The target is the acetyltransferase Pat from Comamonadaceae, or possibly one domain of it. Its binding site spans helices, strands and loops, mixing aromatic and aliphatic side chains with charged ones.

Target sequence: MQQPARPAVFIRRVRTEDAQTMQIFLLGLSVPSRRNRFHGGISGAPPKLVAYLVNADGIRHSAWVACIWGADGEEIIGEAGWFVVDTERGSAELALSVLDGWQGTGVASRLMTTLMAGARDAGLRHLYGDVLDANRRMLAFMRKHGLEPGFDEPPDRGVERVSCELT

The starting design is an 86-residue helical minibinder: DDEDDLAFFLQSLKYFLRLFLSKGANREDIKELLAIFLKSFGSSISSEEEVEDLLDSFESKHNYSDFSSDFDVDEFVSFIYDRIRR

All structures here are computed, and every verdict on binding comes from a prediction of the interface rather than a measurement.

Binder helix 1 makes most of the starting contacts, including those with target Phe38, Tyr52 and Phe83, while helix 2 lies against target Ile42, Pro46 and Lys48. Every swap is in the binder. Each variant is made from and compared with the working design, meaning the best so far.

Variant 1 makes Phe8Tyr, Gln11Met and Lys23Ala in helix 1, and is predicted to be very harmful. The binder shifts to a different pose: position 8 leaves target Gly40 and Leu132 for Met138, and position 11 leaves target His39 and Val159 for Leu94, Ala95 and Met142. Ala23 still touches target Tyr52 but cannot make lysine's hydrogen bonds to target His61 and the Asn55 backbone.

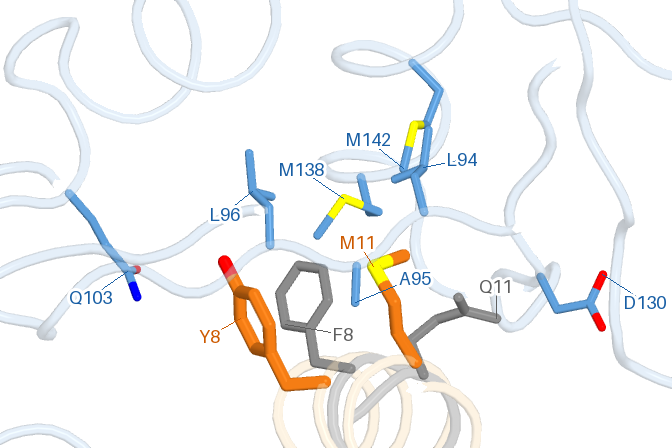
Phe8Tyr and Gln11Met (old side chains gray, new orange) near target Leu94, Ala95, Met138 and Met142 (blue), with the earlier binder laid onto the variant's pose. Only one of the repeated predictions is pictured each time, with dashes for its possible hydrogen bonds; the text counts only contacts that most of the models share.

Variant 2, with Phe8Gly, Gln11Asn and Phe37Glu, is also predicted to be very harmful. No reliable pose emerges, so only the old contacts offer clues. Glycine removes the ring that lay on target Gly40 and Leu132 and may loosen helix 1, while glutamate puts a charge where helix 2 met the hydrophobic target Ile42.

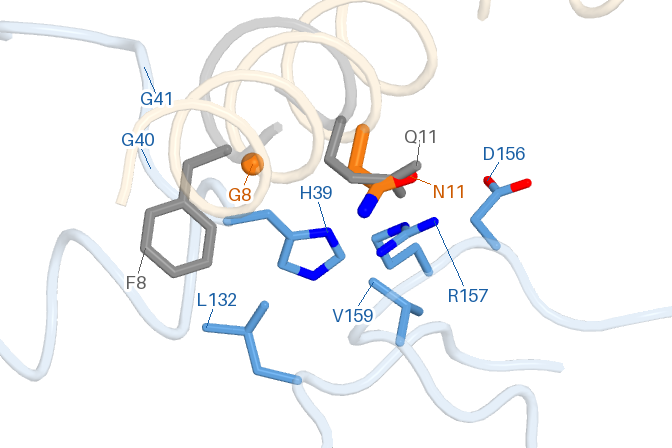
Gln11Asn and Phe8Gly, with target His39, Gly40, Leu132 and Val159.

In variant 3, Phe20Leu, Lys23Arg and Asp29Leu are predicted to do severe harm. The binder can no longer be placed with confidence. All three original residues contact target Tyr52, and Phe20 and Asp29 also reach target Lys48, so reshaping that whole patch at once may be too much.

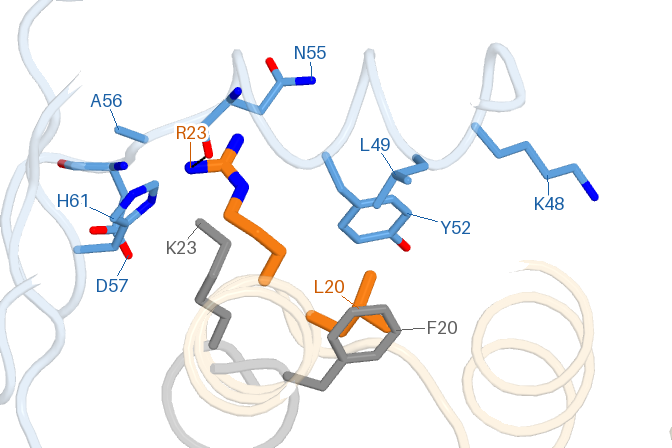
Lys23Arg and Phe20Leu, with target Lys48, Leu49, Tyr52 and His61.

Variant 4 combines Ser12Asp, Tyr15Ala and Ser22Thr, a set predicted to be very harmful. Its pose is uncertain. Tyr15 had hydrogen-bonded to target Arg37 and rested against target His39, Phe83, Glu93 and Ala95, a space alanine cannot fill. Ser12 had bonded to the backbone of target Phe38, where a charged aspartate may fit poorly.

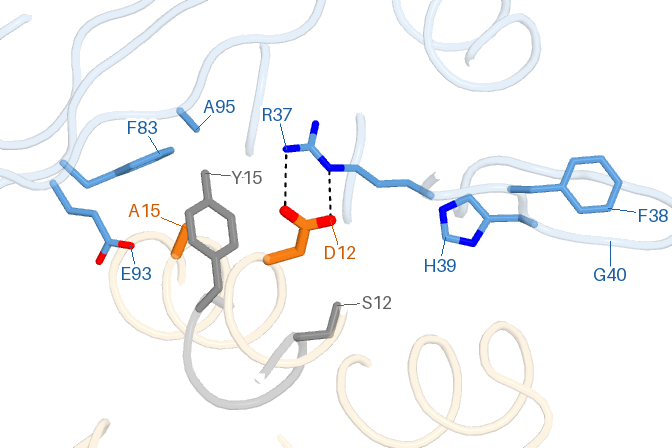
Tyr15Ala and Ser12Asp, with target Arg37, Phe38, His39 and Phe83.

Phe9Tyr, Arg18Phe and Lys23Tyr make up variant 5, and the predicted effect is strongly harmful. Again there is no dependable pose. Phe9 only grazed target Gly41, but Arg18 formed salt bridges with target Glu93 and Asp130, which phenylalanine cannot replace. That loss is a plausible cause, as is the bulky ring at position 23.

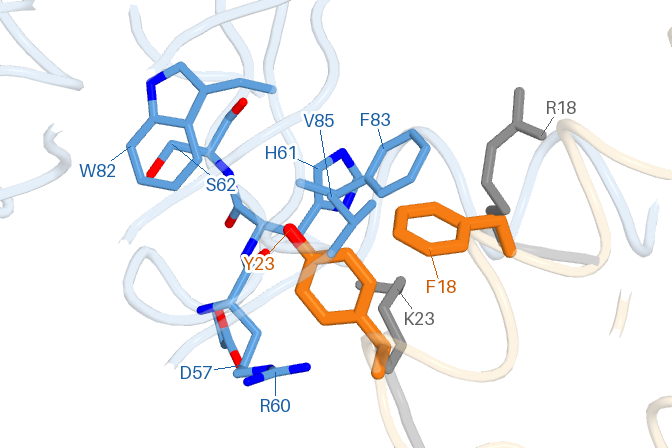
Lys23Tyr and Arg18Phe laid onto the earlier design's pose, with target Arg60, His61 and Phe83.

Variant 6 brings Phe8Asp, Ser40Asp and Glu75Leu, and is predicted to be helpful. Asp8 gives up target Leu132, stays against target Gly40 and gains a salt bridge to target Arg35. In helix 2, where serine only skimmed a target loop, Asp40 rests on that loop's Ile42 and hydrogen-bonds to its Ser43 side chain and backbone. Leu75, in helix 4, has no lasting target contact, so the aspartates are the likelier contributors. This becomes the working design.

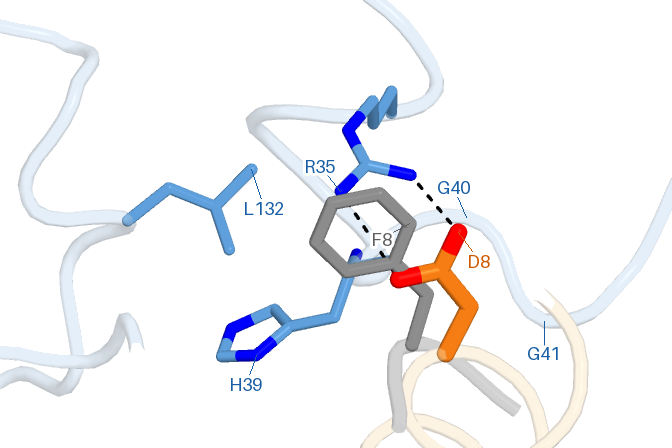
Phe8Asp, with target Arg35, Gly40 and Leu132.

Variant 7 tries Asp8Gln, Arg18Trp and Leu19Ile, which are predicted to be very harmful. The pose changes, and the salt bridges from position 8 to target Arg35 and from position 18 to target Glu93 and Asp130 disappear. Trp18 and Ile19 still meet target Phe83, and Ile19 adds target Tyr52 and His61, but that packing apparently does not compensate.

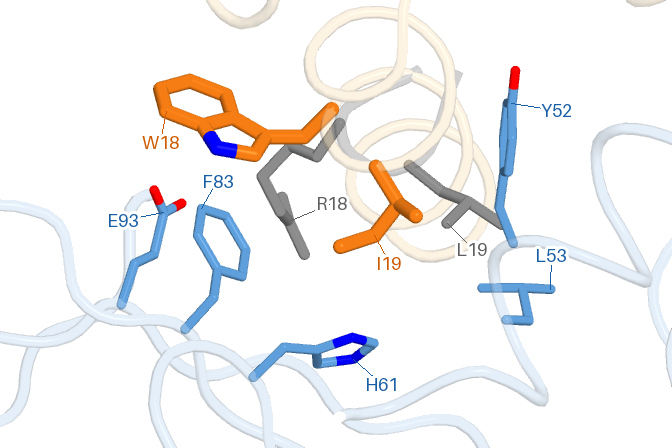
Arg18Trp and Leu19Ile near target Tyr52, His61, Phe83 and Glu93, with the earlier binder laid onto the variant's pose.

Variant 8 alters helix 2 with Asp29Glu, Leu33Val and Asp40Glu, and is predicted to be harmful. Glu29 keeps the hydrogen bond to target Tyr52 but loses the salt bridge to target Lys48, and Val33 loses a faint contact with target Leu49. Glu40 still bonds to the side chain of target Ser43 but no longer to its backbone, suggesting that the shorter acid fits this loop better.

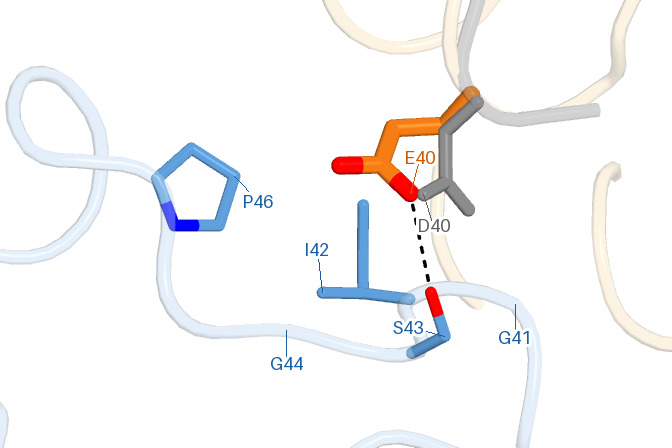
Asp40Glu, with target Ile42 and Ser43.

For variant 9, the swaps are Ser12Thr, Ser22Ala and Lys23Gln, and the predicted harm is large. Thr12 keeps the bonds to the backbone of target Phe38 and Gly41 and adds packing against target Phe38 and Ile42. Ala22 stays on target Phe83, and Gln23 hydrogen-bonds to target Tyr52, Asn55 and His61. Binder Phe20 does lose touch with target Lys48, but the contacts don't explain so big a drop.

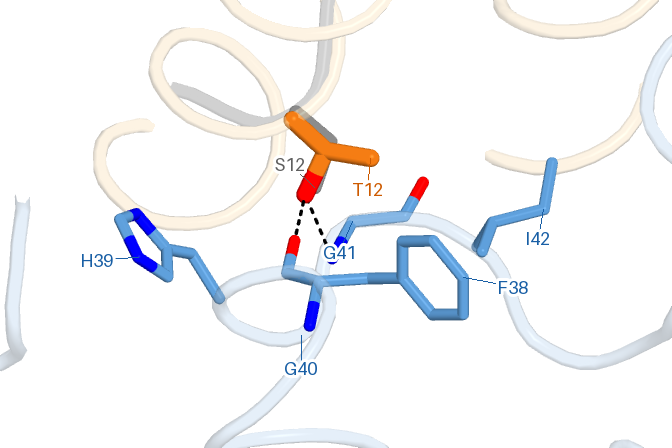
Ser12Thr, with target Phe38, Gly41 and Ile42.

Variant 10 carries Phe16Trp, Ser22Asp and Asp29Thr, and is predicted to be very harmful. No convincing pose is found. Phe16 had nestled against target Phe38 and Leu49, where tryptophan may be too large. Asp22 also brings a charge beside target Phe83, and Thr29 cannot form a salt bridge with target Lys48.

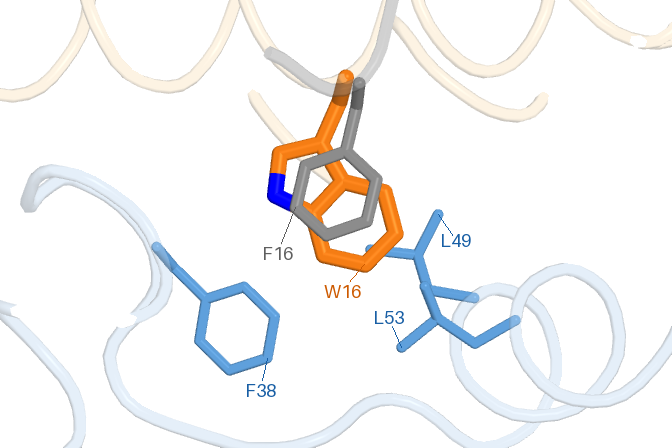
Phe16Trp, with target Phe38, Leu49 and Leu53.

With Leu19His, Phe37Val and Asp40Val, variant 11 is predicted to be severely harmful. Its placement is unreliable, and any of the swaps could contribute. Histidine is more polar than the leucine that met target Phe83, Val37 has less reach toward target Ile42, and Val40 lacks the carboxylate that bonded to target Ser43.

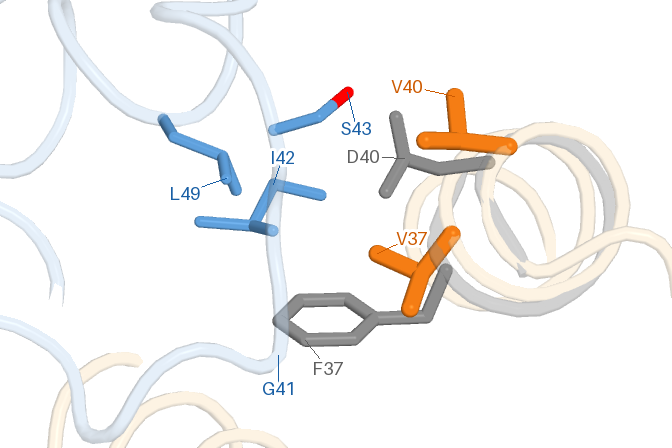
Asp40Val and Phe37Val laid onto the earlier design's pose, with target Ile42, Ser43 and Leu49.

Variant 12 introduces Gln11Asn, Lys23Gln and Tyr81Glu, a combination predicted to be helpful. Asn11 keeps target His39 and Val159, adds target Asp156 and bonds to the backbone of target Arg157. Gln23, whose amide can both donate and accept hydrogen bonds, keeps the bond to target His61 and now bonds to the target's Tyr52 backbone and Asn55 side chain. Glu81 has no stable target contact. Elsewhere, binder Glu3 pairs with target Arg157, and binder Leu19 reaches target Tyr52 and Leu53.

All three swaps enter the working design. Gln11Asn and Lys23Gln also appear in variants 2 and 9, respectively, so a poor prediction for a group does not rule out each member.

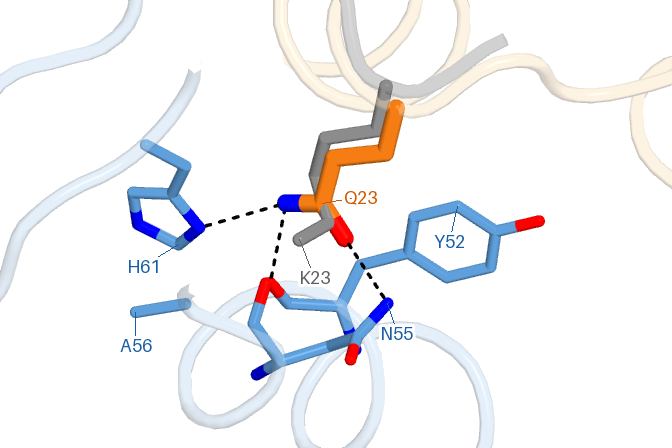
Lys23Gln, with target Tyr52, Asn55 and His61.

Ala7Ile, Arg18Lys and Ser69Pro, in variant 13, are predicted to be helpful too. Ile7 offers more surface than alanine to target Arg157. Lys18 preserves arginine's contact with target Phe83 and its salt bridges to target Glu93 and Asp130, and remains near the like-charged target Arg161. Pro69 has no persistent target contact but may stiffen its loop. Binder Glu81 replaces Glu3 as the partner of target Arg157, and binder Leu19 gains target His61. No single swap can take the credit, and all are carried forward.

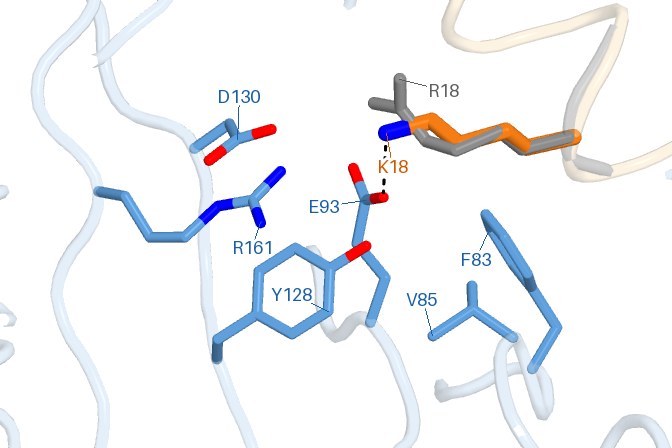
Arg18Lys, with target Phe83, Glu93, Asp130 and Arg161.

Variant 14 makes Lys18Arg, Phe20Val and Gln23His, and is predicted to be harmless, about level with the working design. Arg18 keeps the salt bridges and adds target Val85, while His23 still bonds to target Tyr52 and His61, though not Asn55. Val20 holds target Tyr52 but lets go of Lys48 and Leu49. Binder Phe37 picks up that leucine, perhaps compensating. Binder Asp29 loses its bonds to target Lys48 and Tyr52, suggesting they are dispensable in this setting. The working design stays unchanged.

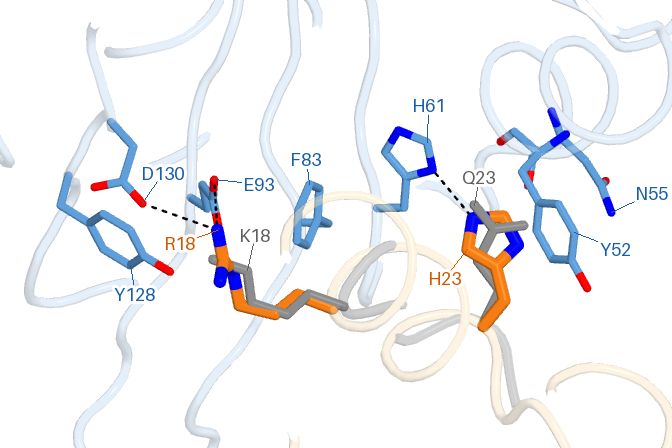
Lys18Arg and Gln23His, with target Tyr52, His61, Glu93 and Asp130.

In variant 15, Phe20Tyr, Leu33Gln and Asp40Asn are predicted to be very harmful. There is no trustworthy pose to inspect. Tyr20 and Gln33 add polar groups near the hydrophobic target Leu49, and Asn40 removes the charge from the side chain that bonded to target Ser43. Either change in chemistry could matter.

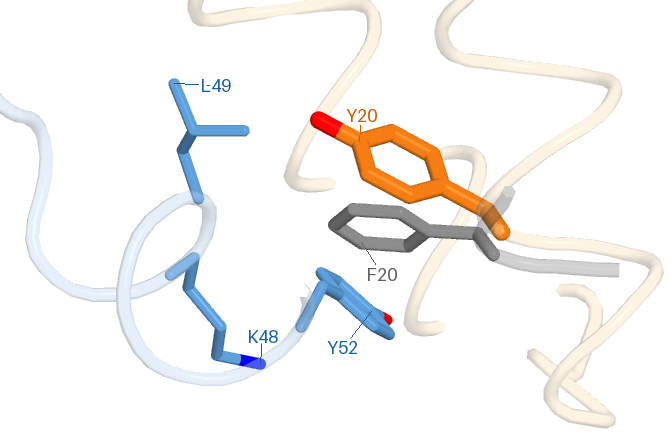
Phe20Tyr, with target Lys48, Leu49 and Tyr52.

The best design overall is variant 13, which inherits the swaps of variants 6 and 12 and is predicted to bind far better than the start: DDEDDLIDFLNSLKYFLKLFLSQGANREDIKELLAIFLKDFGSSISSEEEVEDLLDSFESKHNYSDFSPDFDVDLFVSFIEDRIRR

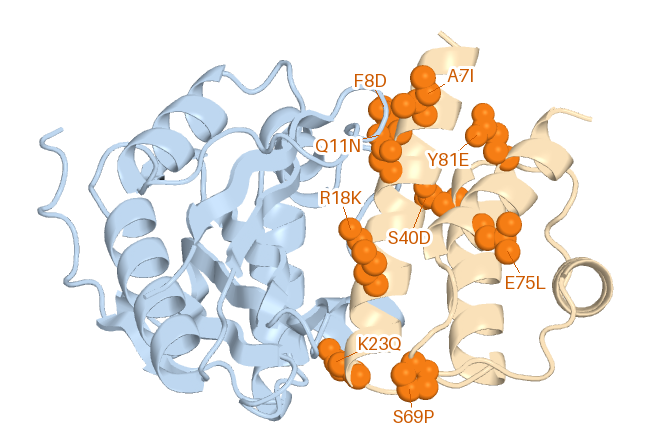
The final complex, with the target pale blue, the binder pale orange and side chains that differ from the start as orange spheres.

For this target, the predictions favor a hydrophobic center on binder helix 1, with Tyr15, Phe16, Leu19 and Phe20 covering target Phe38, Leu49, Tyr52 and Phe83. Position 20 can shrink to valine in at least one combination. Around that center, they favor an acid at 8 for target Arg35, lysine or arginine at 18 for target Glu93 and Asp130, and glutamine or perhaps histidine at 23 for target Tyr52 and His61. Small serines remain at 12 and 22, while binder Ile7, Asn11 and Glu81 gather around target Arg157. On helix 2, the preference is for phenylalanine at 37 against target Ile42 and aspartate at 40 for target Ser43.

The predictions argue against stripping the ring from binder position 15, enlarging 16, putting an aromatic at 18, or replacing Ser12, Phe37 or Asp40. Since every swap comes with others, each of these preferences is an inference from combinations.